User: The target is a serine/threonine-protein kinase from Pirellulaceae, possibly just one domain of it.

Target sequence: MIRDGGLHFDGHRRIVAKVERTLPATLEAWIKPDSYRDENWPFIIGSDIPGEYGLGIAICGAMLSVEHVQGMLNSKDAVPPNRWSHVAALFSESKTRLYLNGKLVTTVPGSKSGGETKFVVGNVGVNNLTSFYRGLIRSVRISGGERYEGRFEPSTLSSDSASMLIVDRTTSDHSIGWYG

Starting minibinder: PILYEIFFPESREEFERLVVELTRENPDAPVTHRLISPDDGFDIPNPDIIGMVTVPHGDENSPPEFRLR

Co-folded model of the target and the binder:
């Protein structure tokens, strides 16, 4: 049995790591969002800094959305609350592609990127206190390169030579210790 | 790399509980905490949030793979 839990985001948690922001890149996660609020643009992964949009994946009005330095675009595909979904955004200078459960849901213009940046899991950026994600995130992977071409079957996010960051749920010693 | 977990409590009770719990759960990490001031330069004020508690993981030599609670 796969453990049903993930990292819990109560709307006031974020995880920050410094990851070089170079193109092409892939941001992806397994998510189980809570019920949405109308005004919130919860970010699964963001990298905004003051005055600049970063690379990111968000949900706006229940719709999966993607962001890069030239702006934000909503797809027309909803992410069901309270269900596990795989989401991925693939960034290059020529185009940006957004996937929901292995299906391409939108393509938007490409973006430029460069240098080091701080990626934030569960919020849009380090200076934001309003765009917090609410729900579970089982795993996050940030990669160099575009990992997917066409429709694919999402799977467990594992480490390889392209991965630049993996954040995952740990196995608790408390659950192991109960069987002693 | 270093990864930071950051928690934003909405009450003094929650803040104090988080500090105790996160310090206990992370005995080898320098857990830090502070109250948030209006002058801290956040993009949009959120009056519901009173503080932050930060838990660092890894170090500069750690692989970029983290397993969290």

All structures and binding effects here are computed estimates that only experiments could confirm.

Would the binder with F7E and R69T bind better or worse than the starting baseline?

Expert: Far worse, by prediction. Binder F7 rests against target R13, and the backbone of binder R69 hydrogen-bonds to that same arginine. Glutamate could complement its charge but lacks a broad packing surface. The variant has no reliable pose, so the cause is uncertain.

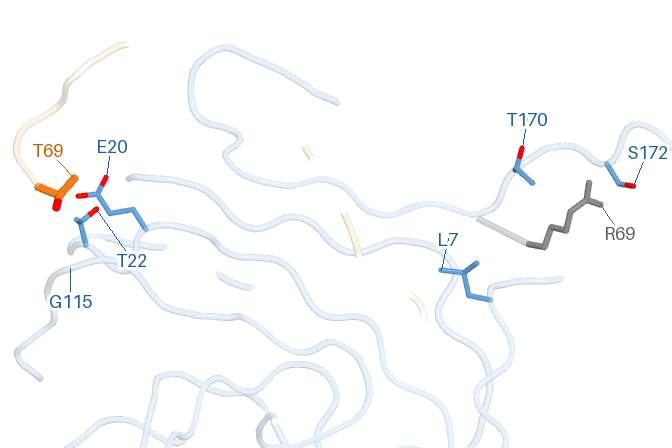
R69T is overlaid on the baseline pose near target L7, E20 and T170, with the old side chain gray, the new one orange and target residues blue. The close-ups each come from a single predicted structure, whose polar contacts are dashed; the discussion ignores those that don't recur across predictions.

User: How do L3N and I36L rate as a modification?

Expert: Very harmful, most likely. Binder L3 packs against target I15 and V167, while binder I36 only grazes target L129. No convincing complex emerges. Polar asparagine plausibly suits the greasy I15 patch poorly, though the swaps cannot be separated.

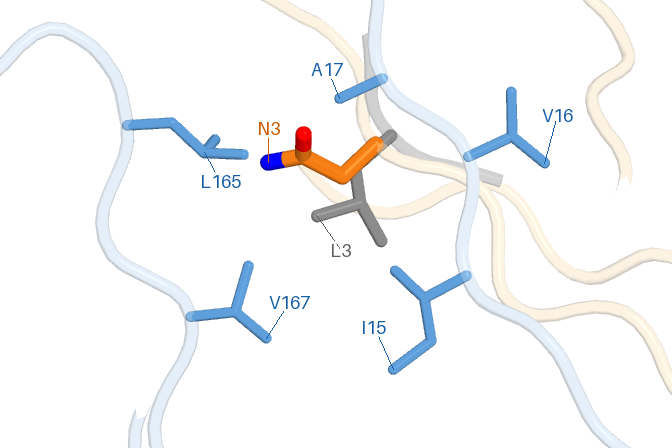
L3N is overlaid on the baseline pose near target I15, A17 and V167.

User: Should I expect Y4F with F8V to leave binding intact, or change it?

Expert: Expect a change, much for the worse. Binder Y4 pairs with target V16 through its backbone, and binder F8 nestles among target H12, R14, L129 and F132. One swap removes a hydroxyl and the other a ring, but without a trustworthy pose neither can be singled out.

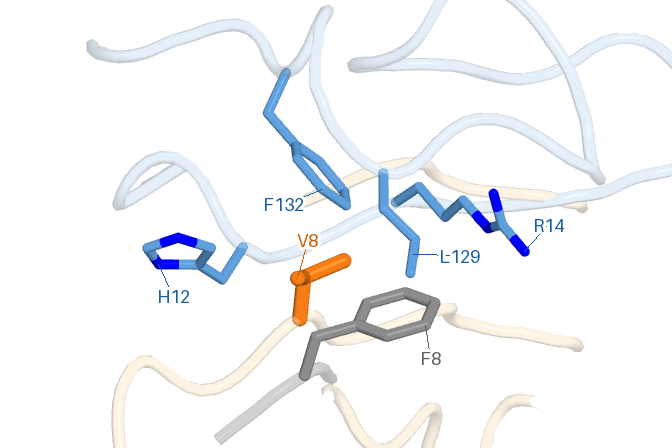
F8V is overlaid on the baseline pose among target H12, R14, L129 and F132.

User: Do P1M and I44Y hurt binding?

Expert: No, they are predicted to help, and both enter the baseline. Binder I44 leans on target T130, whereas Y44 packs against target N128 and forms backbone hydrogen bonds with N127 and L129. Binder M1 only brushes the target, where proline had no steady contact. Closer pairing of the loops may explain the gain, although neither swap is tested alone.

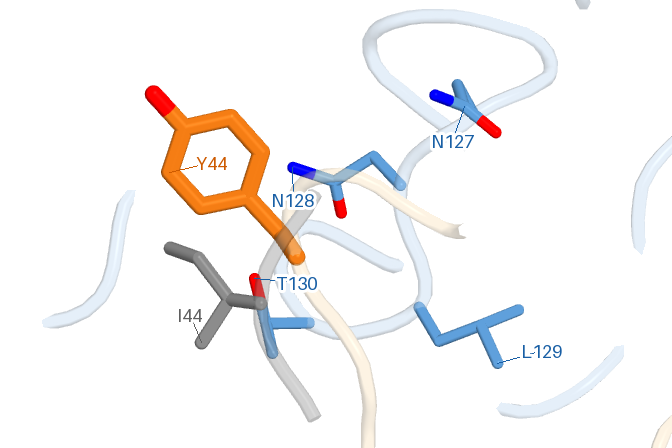
I44Y is shown beside target N127, N128, L129 and T130.

User: Is the effect of F42M and L68V on affinity positive, negative or null?

Expert: Strongly negative in the model. Binder M42 keeps phenylalanine's contacts with target N127 and L129. Binder V68, however, leaves target I15 and V167 for L7 and W178, and loses its backbone bonds to T170. Binder R69 also releases target R13. The shorter, branched valine may seat this end of the strand poorly.

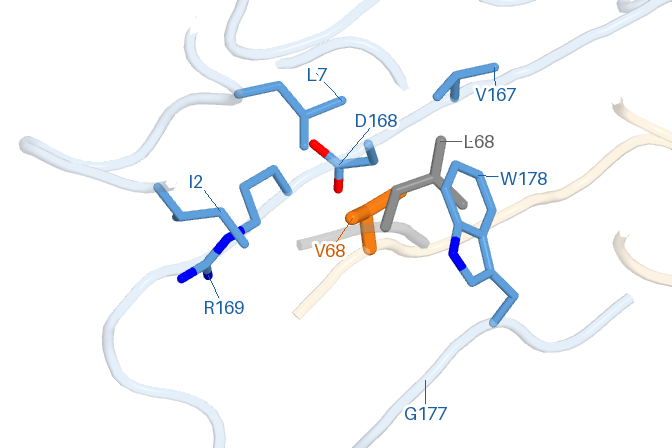
L68V is shown near target L7, V167, D168 and W178.

User: Would F8A with E10D bind better or worse than the baseline?

Expert: Neither; the prediction is about the same, so the baseline stays. Binder A8 gives up the ring's packing but retains the backbone bond to target H12. Binder D10 still touches H12 without glutamate's hydrogen bond. The backbone at position 8 may matter more than its well-surrounded ring.

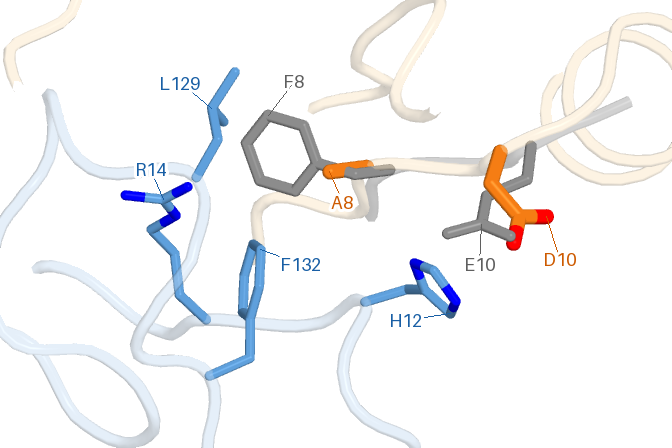
F8A and E10D are shown with target H12, R14, L129 and F132.

User: How would you rate F42Y with P64D?

Expert: Harmful, most likely. Binder Y42 still packs against target N127 and L129. Binder D64 keeps proline's contact with target M164 and backbone bond to I166, and also touches L165. A charge beside these hydrophobic residues, or the loss of proline's rigidity, could be the cost.

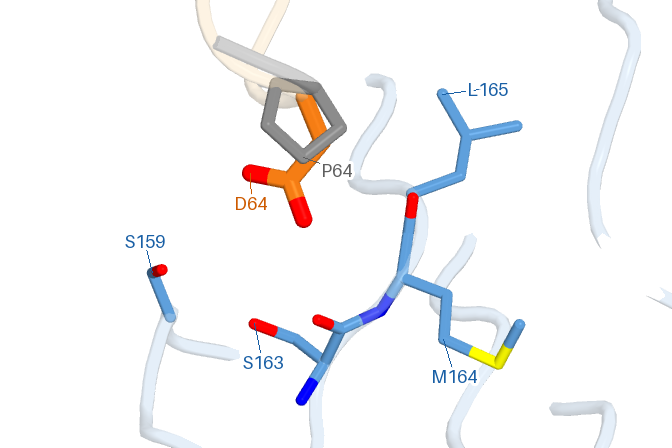
P64D is shown near target S159, M164 and L165.

User: Should F8Y with F42M leave binding intact?

Expert: Yes, predicted binding is essentially intact, and the baseline is unchanged. Binder Y8 keeps phenylalanine's contacts and adds a hydrogen bond to target R14, with no evident benefit. Binder M42 again packs against target N127 and L129. Its tolerance here points to L68V as the likelier problem in the earlier pair.

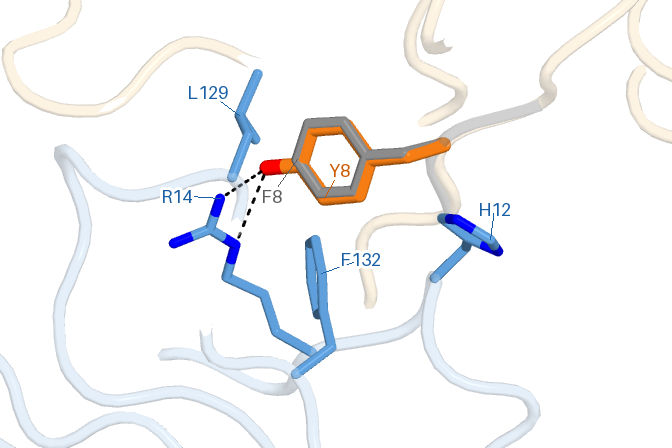
F8Y is shown among target H12, R14, L129 and F132.

User: Do L3R and P45D hurt binding?

Expert: Yes, severely in the prediction. In the baseline, binder L3 packs against target I15, while binder P45 just skims target L129 and T130. The variant finds no dependable pose. As with asparagine, a polar replacement at position 3 may be unwelcome, though losing the proline could also unsettle the loop.

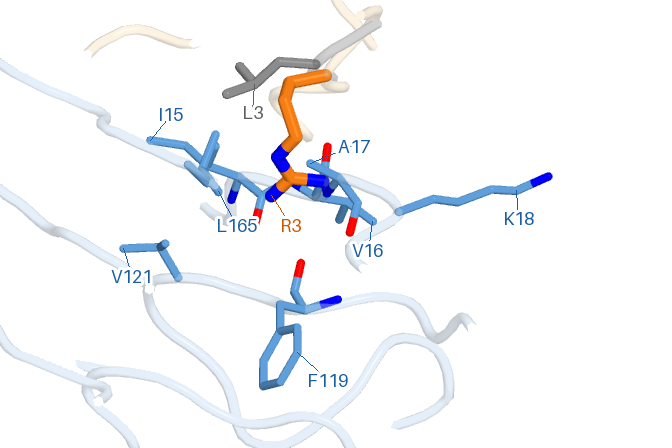
L3R is overlaid on the baseline pose near target I15, A17 and L165.

User: Is the effect of F7D and P64V positive, negative or null?

Expert: The computed effect is strongly negative. The swaps remove binder F7's ring from target R13 and binder P64's ring from target M164, and no credible pose remains. Both acidic replacements at position 7 accompany large losses, suggesting that opposite charge may not substitute for packing there.

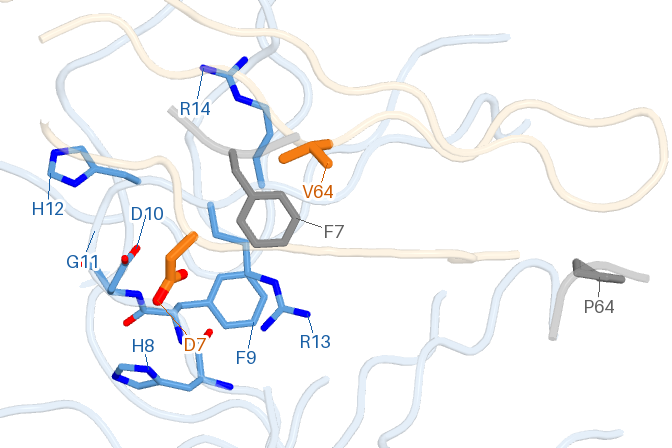
P64V and F7D are overlaid on the baseline pose, with target H12, R13 and R14 drawn.

User: Would E5D with F42Y bind better or worse than the baseline?

Expert: Better, according to the model, and this becomes the baseline. Binder D5 preserves glutamate's salt bridge to target R13 and adds packing against I15, so the shorter acid may fit more snugly. Binder Y42 keeps the same partners, target N127 and L129. Credit cannot be divided, but P64D now looks the likelier cause of the earlier loss with F42Y.

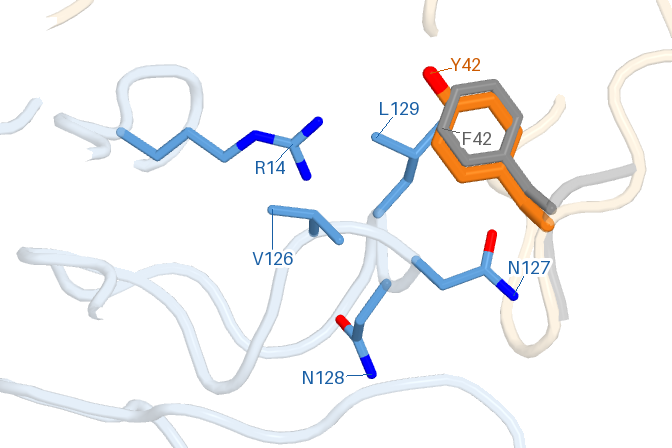
F42Y is shown near target R14, N127 and L129.

User: How do D43L and N46Q rate?

Expert: Very harmful, most likely. Binder D43 hydrogen-bonds to target N127, and binder N46 to the backbone of target L129. The variant adopts a different pose, with L43 making only glancing contact and Q46 none that persists. Leucine's side chain cannot hydrogen-bond and glutamine is longer, so either could disrupt this polar fit.

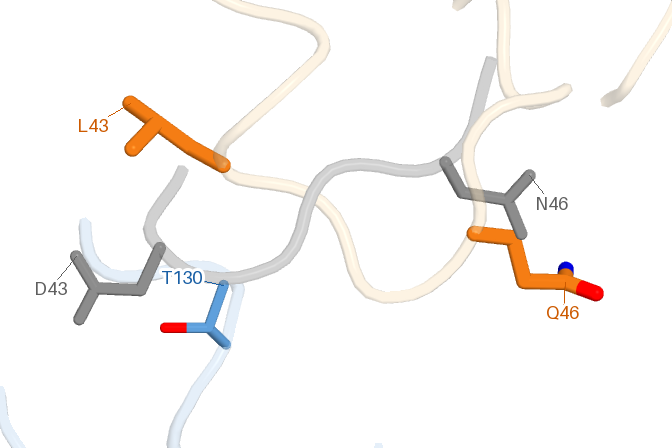
D43L and N46Q are shown near target T130, with the earlier binder overlaid on the new pose.

User: Should I expect Y4H with D43N to change binding?

Expert: Yes, expect it to be far worse. The pose shifts, and binder H4 pairs with target R14 instead of V16. Binder N43 loses aspartate's bonds to target N127, while binder F7 and F8 lose their packing on target R13 and backbone bond to H12, respectively. The strand appears to slip out of register, though either swap could be responsible.

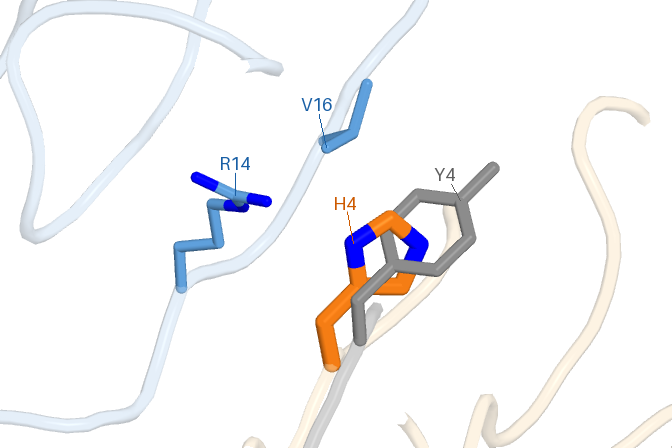
Y4H is shown near target R14 and V16, with the earlier binder overlaid on the new pose.

User: Do P64V and F66L hurt binding?

Expert: Yes, the predicted damage is large. Binder V64 still touches target M164, and both positions retain their backbone bonds to target I166. But binder L66 loses phenylalanine's packing on target L165, and binder E65 ends up near the like charge of target D168. Backbone pairing alone seems insufficient here.

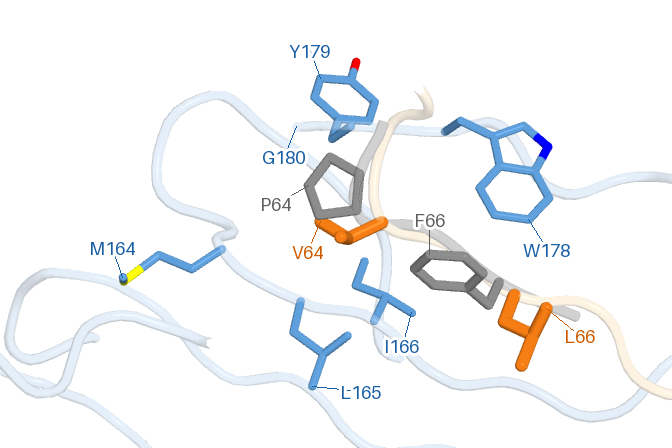
P64V and F66L are shown with target M164, L165, I166 and Y179.

User: Is the effect of D5N and E65F positive, negative or null?

Expert: Strongly negative, as modelled, with no well-defined pose. Binder N5 lacks the charge that aspartate uses to bridge to target R13. Binder F65 puts a bulky ring where glutamate lies against target S159 and I166. The missing salt bridge is a plausible but unproven cause.

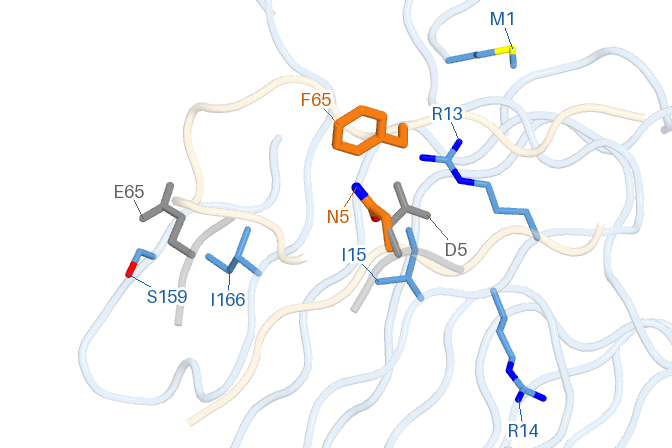
D5N and E65F are overlaid on the baseline pose with target R13, I15, S159 and I166.

User: Would N46S with L68F bind better or worse?

Expert: Far worse, by prediction, and the binder's placement is unresolved. Serine may be too short to reproduce binder N46's bond to the target L129 backbone. Phenylalanine may be too bulky where binder L68 meets target I15 and V167. Together with valine, this hints that position 68 needs leucine's shape.

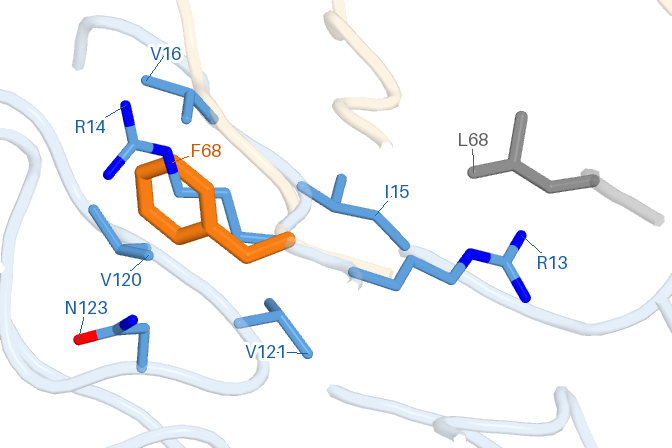
L68F is overlaid on the baseline pose near target R13, I15 and V16.

User: How would you rate Y4L with Y42L?

Expert: Very harmful, most likely. The pose shifts as binder L4 pairs with target R14, binder I2 takes over target V16, and binder I6 loses R14. Binder L42 keeps target L129 but loses N127. The slip resembles that with Y4H, suggesting that tyrosine helps set the register, although its baseline backbone contact does not explain how.

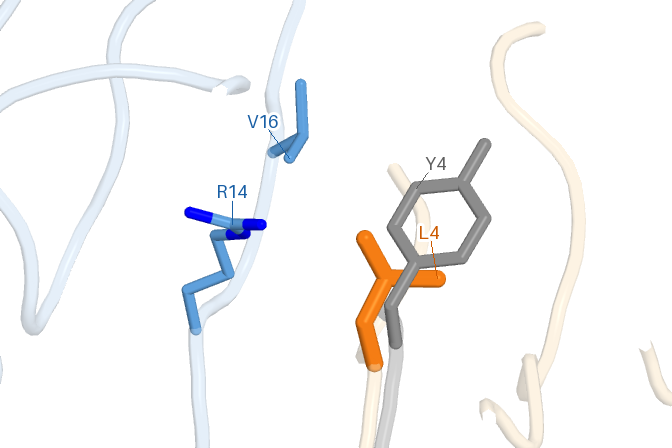
Y4L is shown near target R14 and V16, with the earlier binder overlaid on the new pose.

User: Which design is best overall, and what does this target want?

Expert: The best predicted binder carries P1M, E5D, F42Y and I44Y, and has a confidently modelled interface.

Final sequence: MILYDIFFPESREEFERLVVELTRENPDAPVTHRLISPDDGYDYPNPDIIGMVTVPHGDENSPPEFRLR

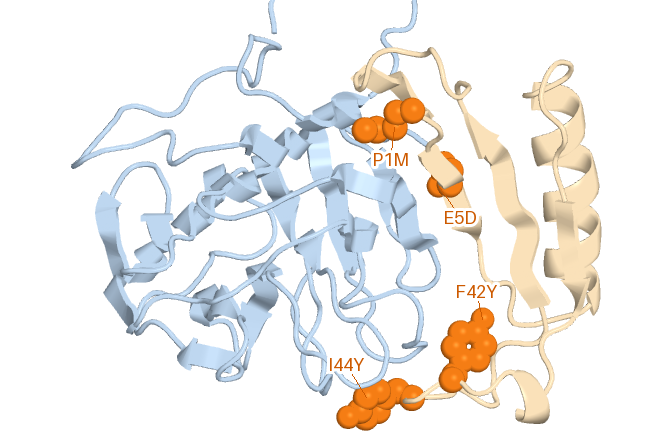
The final complex shows the target in pale blue, the binder in pale orange and the side chains changed from the start as orange spheres.

The predictions favor three contact regions, though paired swaps make individual preferences tentative. First, binder residues 3 to 8 run along target H12 to V16. They favor hydrophobic L3 against target I15, tyrosine at 4, and a short acid at 5 and a ring at 7 against target R13. Binder position 8 tolerates alanine or tyrosine in the pairs tried.

Second, binder residues 64 to 68 follow target M164 to T170, combining backbone bonds with hydrophobic packing from P64, F66 and L68.

Third, a binder loop meets target N127 to L129, favoring tyrosine at 44 and the short polar side chains of D43 and N46. Binder position 42 accepts phenylalanine, tyrosine or methionine.

On the binder, the predictions argue against polar residues at 3, acids at 7, neutralizing position 5, replacing Y4, D43 or P64, and resizing N46, F66 or L68.